# An antibody Fv against the ATP synthase epsilon chain

A surface of β-strands that mixes charged and hydrophobic side chains poses a chemical problem: a binder must cover the nonpolar groups without burying charges unpaired. The site on the ATP synthase epsilon chain from Hyphomicrobiales was such a surface.

Target sequence: MADTMIFELVTPEKLLASAETDAVVIPAAEGEMTVMPDHAPTMTTVRPGMVKFKNHDGKEFQFLVFHGFADIQGNACTLLAETAVPIGEASDAIEHRIKALRKELDDASHREHKSAIEQMMNELTHLNETVFPG

Starting Fv: VH: EVQLVQSGAEVKKPGASVKVSCKASGYTSSSNVFHWVRQAPGQGLEWIGYIVPKFGIATYRRKFQGRVTMTADTSTSTVYMELSSLRSEDTAVYYCARHLVKNNAVGALGYWGQGTLVTVSS VL: DVQVTQSPSSLSASVGDRVTITCRSSQSVKDSDGDSSLSWYLHKPGKAPQLLIYEISNRASGVPDRFSGSGSGTDFTLTISSLQPEDFATYYCQQFYDNILTFGQGTKVEIK

Co-folded model of the target and the binder:
């Protein structure tokens, strides 16, 4: 019986977190998911959203991730993200991504591609309002 | 309790390759990040790079780029470091090490293997 | 490229002495930034290095309270308040910055 688990958050270029924790919240494809020790083996994609956990001292850590997938086995959860930033950089990262999508929208020629870009921009706008409501 | 057990000492000729293993057991035997650090005789500690075993992602210090390859077998909690085109200045004790995970202390190496002496002599 | 320099390179001391080792980095360490951190290690011949201090001032588990770390910006200090026989070793500071670990050159603490 494990009392804790190891959470690791990585991108192809960086290691952003490697911590023992009681629980981690990840933005899984089907909704927000809380991972705890002895969680059933699971692999899931993640959508743009916040990763949250507390260390042994109760200090809270939050990271914005955009896309990726999480591998949950035994007492470990490892999340590979395309892009991930600490909460203090999250608003700027979201705005930067929206600007990039707007440029893609201006260059797009197919209706389905334009619709997908608009949907992603709307999702990121809502995320930004949810994380920074004031 | 974390244990990192490394393979035994090696003697190699210049131009050969060496592959050192590091097996993790205990509390942190699941897929965690592993670092490699060496110390040549009379020298300080020198970081080589790390591997993320679950995804096979590795980062190497520029000095070793092109000569080092890190791999992992997550089913046995074992990582490997292979250094090729060996030179006499590669004679060193090679350590595997892992992050202190309790406080999200990325970059603090809290767990160390016993070291593997690699001797490169003509 | 981060440069990490320790001072002194060696020192001689007696049991009971207060010992201070300094570490200077070319790159500032930010306490709340996950991109950088500073650590201290003890290393004896024939043994693996041992983590003493992480994130500037936090003692690793099992490390006696005579070891303390302090500093900010680019200047950091390891202090041993009352040197013990088992403390004669080489000490390294180490910075993690931009996904790279850089060790100082080491400070050898010898018996006087």
């Amino acid at each position: 019986m494990a009392d804790t688990m190891i959470f690791e958050l990585v991108t192809p270029e960086k290691l952003l977190a490697s911590a023992e924790t009681d629980a981690v919240v990840i933005p899984a494809a089907e909704g927000e998911m809380t991972v705890m020790p002895d969680h059933a083996p699971t692999m899931t994609t993640v959508r743009p959203g916040m990763v949250k956990f507390k260390n042994h001292d109760g200090k809270e850590f939050q990271f914005l991730v955009f896309h990726g997938f999480a591998d949950i086995q035994g007492n470990a959860c490892t999340l590979l993200a395309e892009t991930a930033v600490p909460i203090g950089e999250a608003s700027d990262a979201i705005e930067h991504r929206i600007k990039a999508l707007r440029k893609e929208l201006d260059d797009a020629s197919h209706r389905e591609h334009k619709s997908a870009i608009e949907q992603m921009m709307n999702e990121l706008t809502h995320l930004n309002e949810t994380v920074f409501p004031g | 309790e974390v244990q990192l057990v490394q393979s035994g000492a090696e003697v190699k000729k210049p131009g050969a390759s060496v592959k050192v293993s590091c097996k993790a057991s205990g509390y942190t035997s699941s897929s965690n990040v592993f670092h490699w650090v060496r110390q040549a005789p009379g020298q300080g500690l020198e970081w080589i790079g790390y591997i993320v075993p679950k995804f096979g992602i590795a980062t190497y210090r520029r000095k070793f780029q092109g000569r080092v390859t890190m791999t992992a077998d997550t089913s046995t909690s074992t990582v490997y470091m292979e250094l090729s085109s060996l030179r006499s200045e590669d004679t060193a004790v090679y350590y595997c090490a892992r992050h202190l995970v309790k406080n999200n202390a990325v970059g603090a190496l809290g767990y160390w293997g016993q070291g593997t002496l690699v001797t490169v002599s003509s | 490229d981060v440069q990490v320099t320790q001072s002194p390179s060696s020192l001689s001391a007696s049991v009971g002495d207060r010992v201070t080792i300094t570490c200077r980095s070319s790159q500032s360490v930010k306490d709340s930034d996950g991109d950088s951190s500073l650590s201290w290690y003890l290393h004896k011949p024939g043994k693996a290095p041992q983590l003493l201090i992480y994130e500037i001032s936090n003692r690793a588990s099992g490390v006696p309270d005579r070891f303390s770390g302090s500093g900010s910006g680019t200047d950091f200090t390891l202090t041993i308040s009352s040197l013990q026989p088992e403390d004669f070793a080489t000490y390294y500071c180490q910075q993690f910055y931009d996904n790279i670990l850089t060790f100082g050159q080491g400070t050898k603490v010898e018996i006087k």

All structures and outcomes described here were computed, and none was tested experimentally. Each round made one mutation in the parent, the best design up to that point. Binder residues are labelled heavy or light, and unlabelled residues belong to the target. Numbering is sequential along each chain.

## Heavy-chain loops along the target's strands

Round 1 changed heavy Lys102, which lay against His56 from CDR-H3, to Gly. The predicted effect on affinity was strongly detrimental, and the parent was kept. The mutant could not be placed reliably on the target, so the cause was uncertain. Glycine may have both removed a useful contact and loosened the loop.

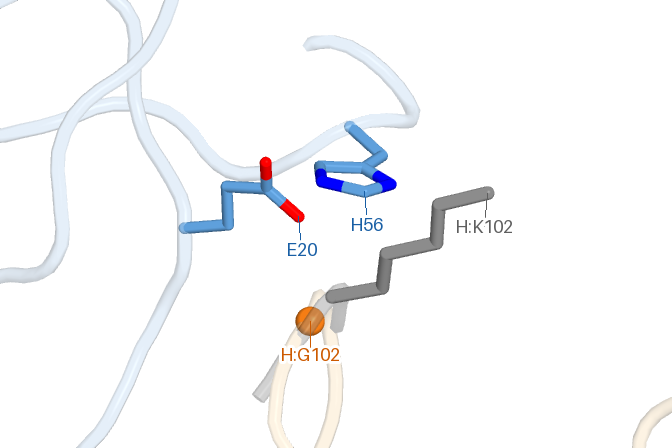
Heavy Lys102 to Gly, with the old side chain in gray, the new residue in orange, and target Glu20 and His56 in blue. Throughout, dashed lines are the polar contacts of just the one model drawn; the discussion ignores those that don't recur across predictions.

Round 2 tried heavy Asn32 to Phe, at a CDR-H1 position touching Glu8. Modelled binding dropped, and the mutation was discarded. No dependable pose emerged, but a bulky nonpolar ring may have been hard to accommodate beside the carboxylate.

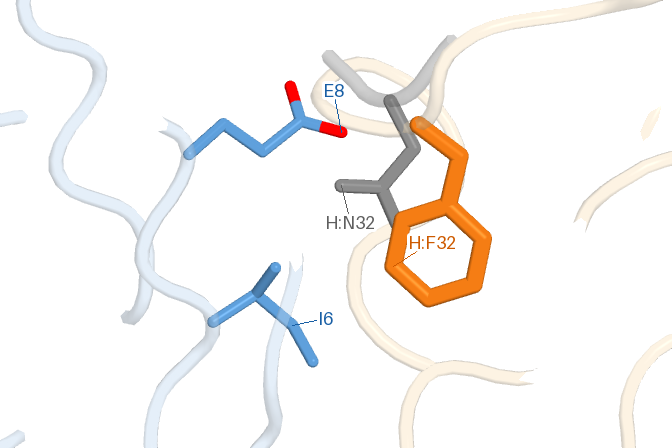
Heavy Asn32 to Phe, with target Ile6 and Glu8.

Round 3 changed heavy Val101 to Trp. The valine contacted Ser18 and Ala19, and its backbone hydrogen-bonded to that of Glu20. With this mutation the complex was expected to be less stable, so valine stayed. The binding geometry was left uncertain; possibly the large indole interfered with the close approach that backbone pairing requires.

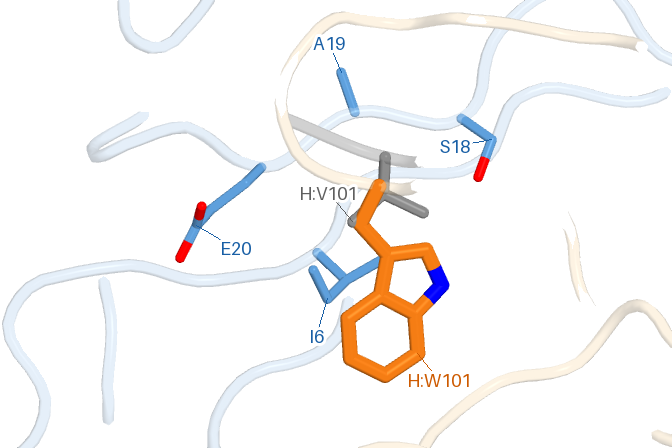
Heavy Val101 to Trp, with target Ile6, Ser18, Ala19 and Glu20.

Round 4 changed heavy Lys54 to Arg in CDR-H2, where the lysine formed a salt bridge with Asp71 and rested against Thr78. The computed effect on affinity was beneficial, and the mutant became the parent. Arginine kept the same partners, so the contacts alone did not explain the gain. Its broad guanidinium group may have met the carboxylate with better geometry.

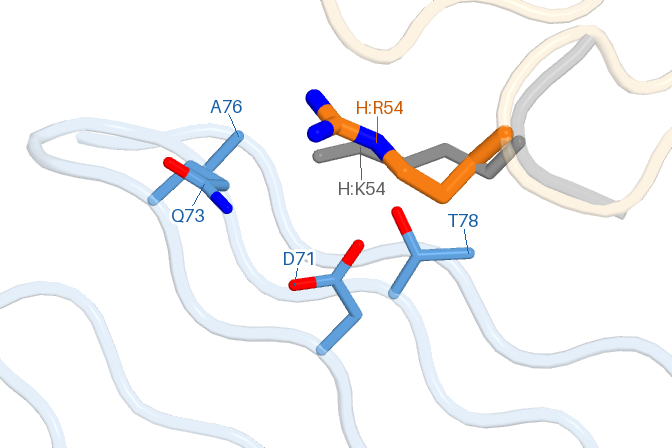
Heavy Lys54 to Arg, with target Asp71, Gln73, Ala76 and Thr78.

Round 5 tried heavy Val106 to Leu, at a CDR-H3 position contacting Leu15 and Ala17. Binding rose in the model, and the mutation was carried forward. Leucine kept both contacts and added Leu16 and Ser18, although heavy Val101 lost touch with Ser18. The longer aliphatic side chain probably covered this strand more completely.

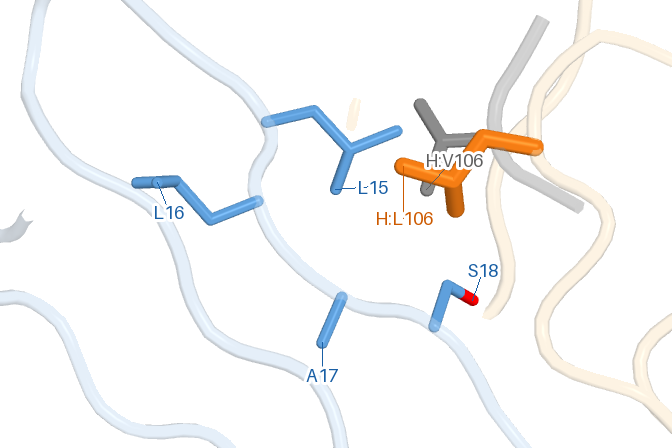
Heavy Val106 to Leu, with target Leu15, Leu16, Ala17 and Ser18.

Round 6 changed heavy His99 to Gln. In the parent, the histidine sat against Ser18 and hydrogen-bonded to its side chain and backbone. With glutamine, the complex was predicted to be more stable, and this design became the parent. Glutamine only grazed Leu15 and Ser18, but contacts appeared elsewhere: heavy Arg54 packed against Asp71, heavy Val101 regained Ser18, and heavy Asn104 hydrogen-bonded to the Leu16 backbone. Replacing the rigid ring may have let the surrounding residues settle, outweighing the lost hydrogen bonds.

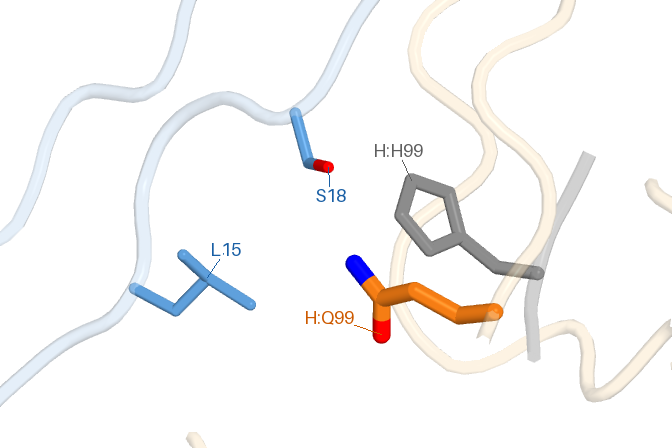
Heavy His99 to Gln, with target Leu15 and Ser18.

## The CDR-L1 edge

Round 7 changed light Asp33 to Phe. The aspartate touched Pro86, and in the starting design had lain near the like-charged Glu89. The predicted effect on affinity was beneficial, and the mutation was retained. Phenylalanine nestled against Phe61, Phe63 and Pro86, with a backbone hydrogen bond to Lys59. Heavy Asn103 gained a backbone hydrogen bond to Asn55, and heavy Asn104 reached Phe53, while the Ser18 and Leu16 contacts gained in round 6 lapsed. An aromatic ring probably suited this hydrophobic patch better than a carboxylate did.

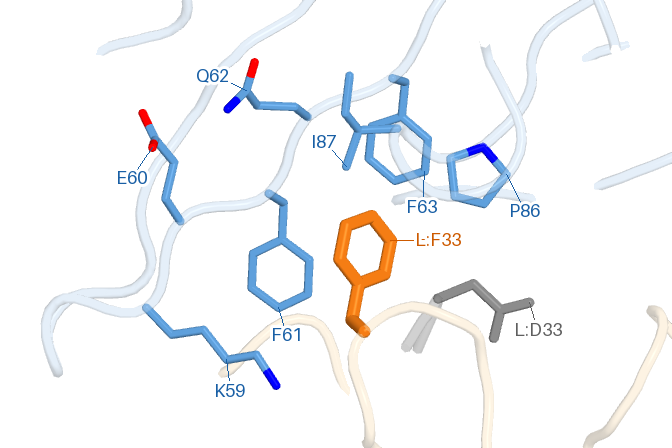
Light Asp33 to Phe, with the old binder laid onto the new pose, near target Lys59, Phe61, Phe63 and Pro86.

## CDR-H1 and CDR-H2 around Glu8 and Asp71

Round 8 tried heavy Val33 to Ile, where the valine leaned on Leu15. Modelled binding held about steady, and the parent was kept. Isoleucine still contacted Leu15, heavy Val52 gained packing with Val10, and heavy Asn103 lost its bond to Asn55. The extra carbon apparently found little more to cover.

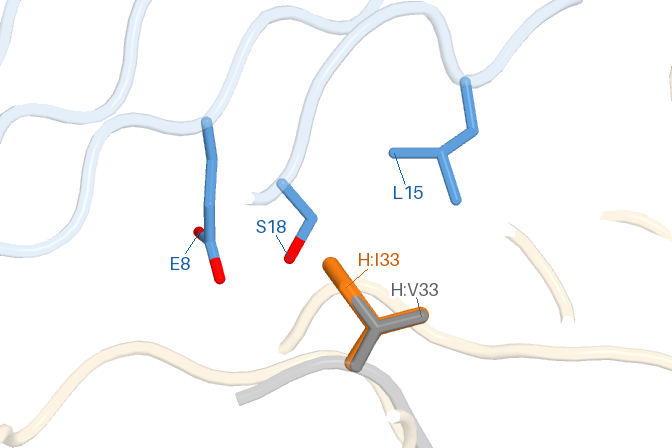
Heavy Val33 to Ile, with target Glu8, Leu15 and Ser18.

Round 9 changed heavy Arg54 to Tyr. The arginine formed a salt bridge with Asp71 and lay against Gln73 and Thr78. With tyrosine, the complex was expected to be less stable, so arginine stayed. Tyrosine touched Asp71 and Thr78 and hydrogen-bonded to the former, while heavy Phe55 lost contact with Asp71 and heavy Asn103 lost its bond to Asn55. A neutral hydroxyl was probably a poor substitute for a positive charge.

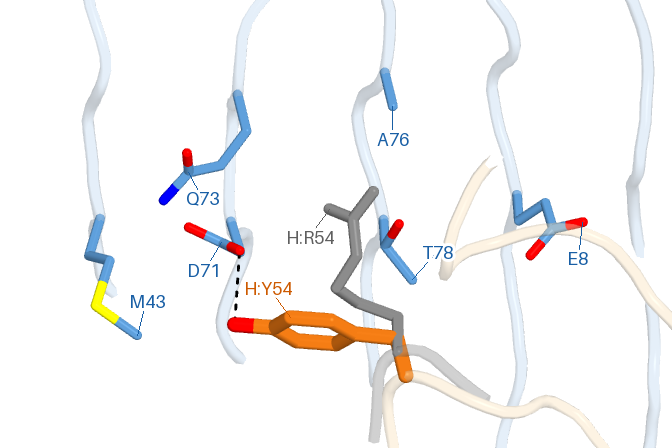
Heavy Arg54 to Tyr, with target residues including Asp71, Gln73 and Thr78.

Round 10 changed heavy Asn32, which now made a backbone hydrogen bond to Glu8, to Pro. Essentially no effect on affinity was predicted, and the parent was retained. Proline, which lacks a backbone NH, only brushed Glu8. Heavy Asn104 took over the bond to Asn55 from heavy Asn103, which packed against that residue instead. Together with round 2, this suggested that compactness mattered more here than the hydrogen bond.

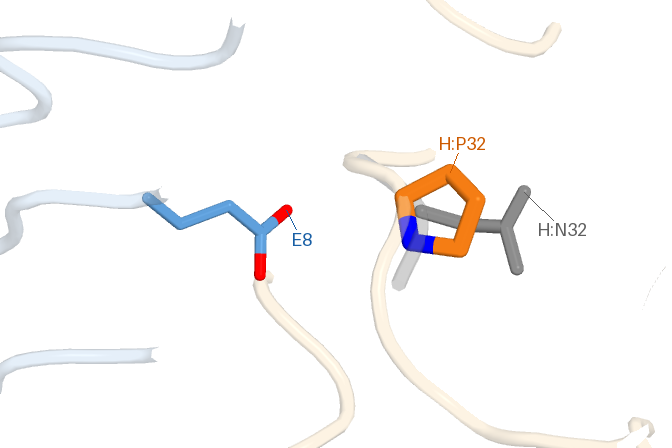
Heavy Asn32 to Pro, with target Glu8.

Round 11 tried heavy Val52 to Trp, where the valine made only glancing contact with Glu8, Val10 and Leu15. Binding dropped sharply in the model, and the mutation was rejected. No reliable pose was obtained, though the indole may have been too large for the available space.

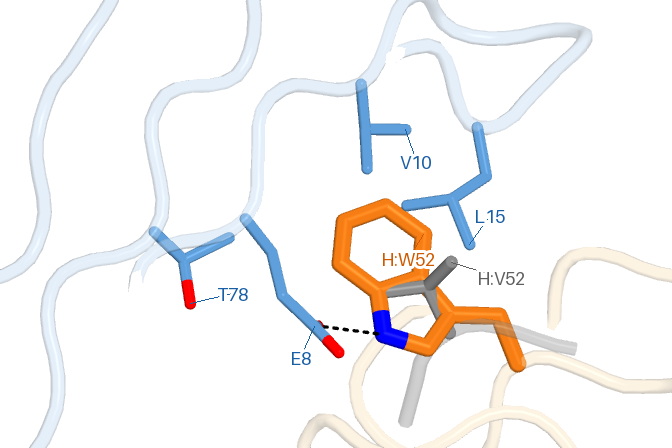
Heavy Val52 to Trp, with target Glu8, Val10, Leu15 and Thr78.

Round 12 changed the same lightly engaged heavy Val52 to Tyr. The resulting complex was predicted to be far less stable, and valine again stayed. Tyrosine hydrogen-bonded to Glu8 and pressed against Glu8 and Val10, and heavy Asn103 gained a hydrogen bond to Asp57. However, packing was lost between heavy Tyr50 and Leu15, heavy Arg54 and Thr78, and heavy Phe55 and Asp71. The ring probably acted as a wedge, making its own contacts at its neighbours' expense.

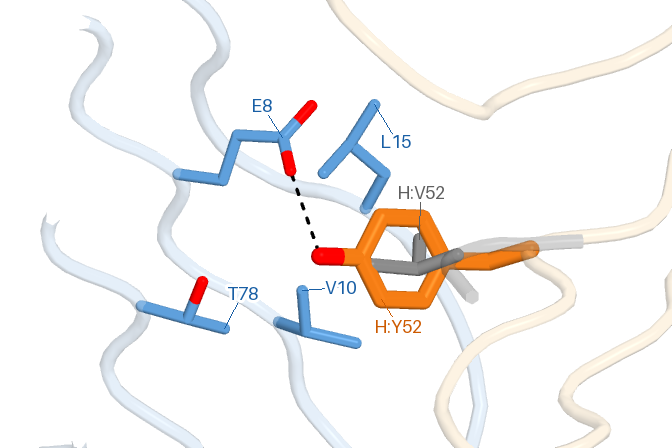
Heavy Val52 to Tyr, with target Glu8, Val10, Leu15 and Thr78.

## The flanks of the interface

Round 13 changed light Phe33 to Ile. The phenylalanine contacted Phe61, Phe63 and Pro86 and made a backbone hydrogen bond to Lys59. The computed effect on affinity was detrimental, and the parent was kept. Isoleucine reached the same hydrophobic residues but lacked the Lys59 bond; heavy Asn103 also lost its bond to Asn55, and heavy Asn104 its contact with Phe53. The ring's shape and reach therefore seemed to matter beyond hydrophobicity alone.

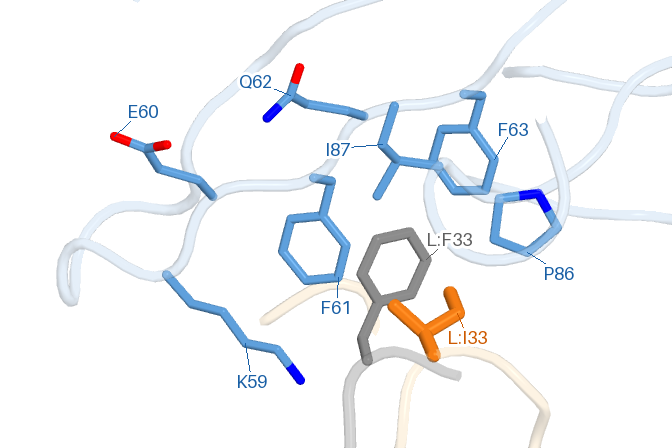
Light Phe33 to Ile, with target residues including Lys59, Phe61, Phe63 and Pro86.

Round 14 tried heavy Ser30 to Asn, where the serine skimmed Gln73, Gly74 and Ala76. Modelled binding was roughly unchanged, and serine was retained. Asparagine found no consistent partner, and heavy Asn103 lost its bond to Asn55. This position probably contributed little with either residue.

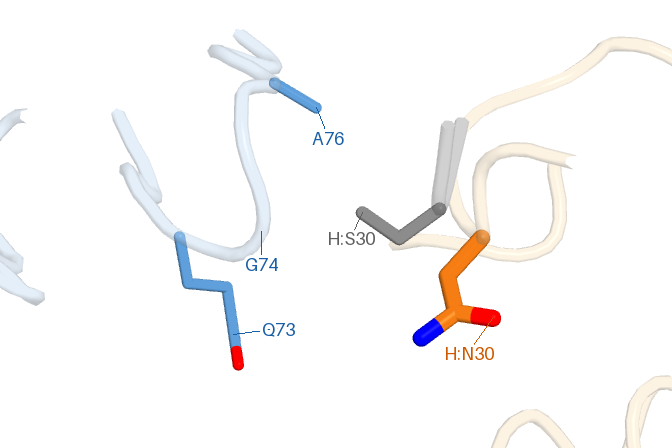
Heavy Ser30 to Asn, with target Gln73, Gly74 and Ala76.

Round 15 changed heavy Thr59, which scarcely reached Pro12 and Glu13, to Ile. With this mutation the complex was expected to be about as stable as before, and the parent stood. Isoleucine settled against Glu13, but a nonpolar contact with a charged loop residue presumably offered little.

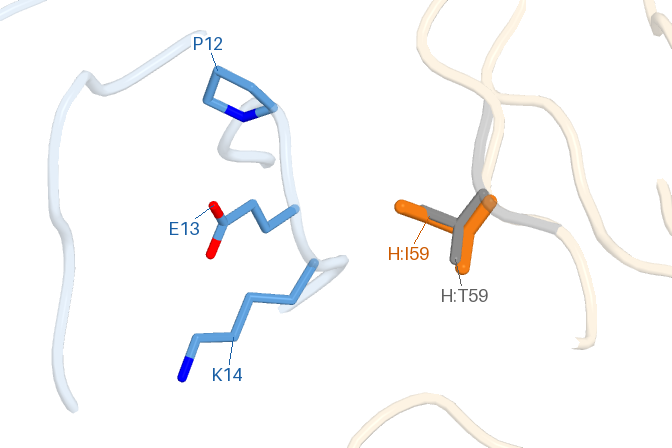
Heavy Thr59 to Ile, with target Pro12, Glu13 and Lys14.

## The interface as a whole

The best design combined heavy Lys54 to Arg, heavy His99 to Gln, heavy Val106 to Leu and light Asp33 to Phe. Its interface was modelled with confidence, and its predicted binding was far better than that of the starting Fv.

Final Fv: VH: EVQLVQSGAEVKKPGASVKVSCKASGYTSSSNVFHWVRQAPGQGLEWIGYIVPRFGIATYRRKFQGRVTMTADTSTSTVYMELSSLRSEDTAVYYCARQLVKNNALGALGYWGQGTLVTVSS VL: DVQVTQSPSSLSASVGDRVTITCRSSQSVKDSFGDSSLSWYLHKPGKAPQLLIYEISNRASGVPDRFSGSGSGTDFTLTISSLQPEDFATYYCQQFYDNILTFGQGTKVEIK

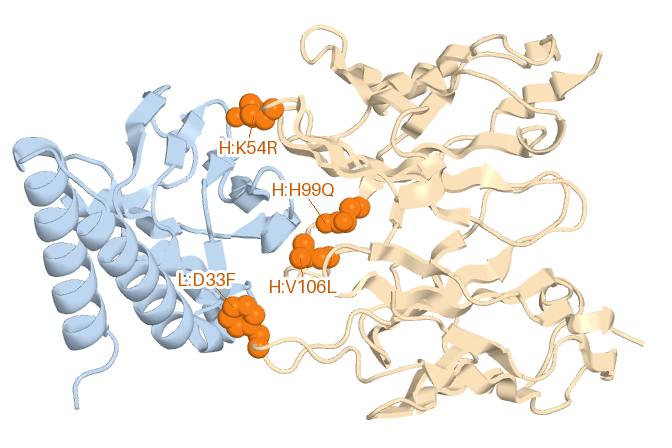
The final complex, with the target in pale blue, the binder in pale orange, and side chains that differ from the start as orange spheres.

The predictions favored a binder that followed the strand from Leu15 to Glu20, with leucine at heavy 106 for coverage, valine at heavy 101 pairing with the backbone, and glutamine rather than histidine at heavy 99. They also favored a positive charge at heavy 54, preferably arginine, opposite Asp71, and an aromatic ring at light 33 against Phe61, Phe63 and Pro86. Among untested positions, heavy Phe55 and heavy Ile57 covered the patch around Leu80, while light Asp35 and light Asp98 paired with Lys59 and Lys14, respectively.

The predictions disfavored aromatic bulk at heavy 32, heavy 101 and especially heavy 52, where sparse contact did not appear to mean spare room. They also argued against glycine at heavy 102 and against trading the Asp71 salt bridge for a neutral hydrogen bond.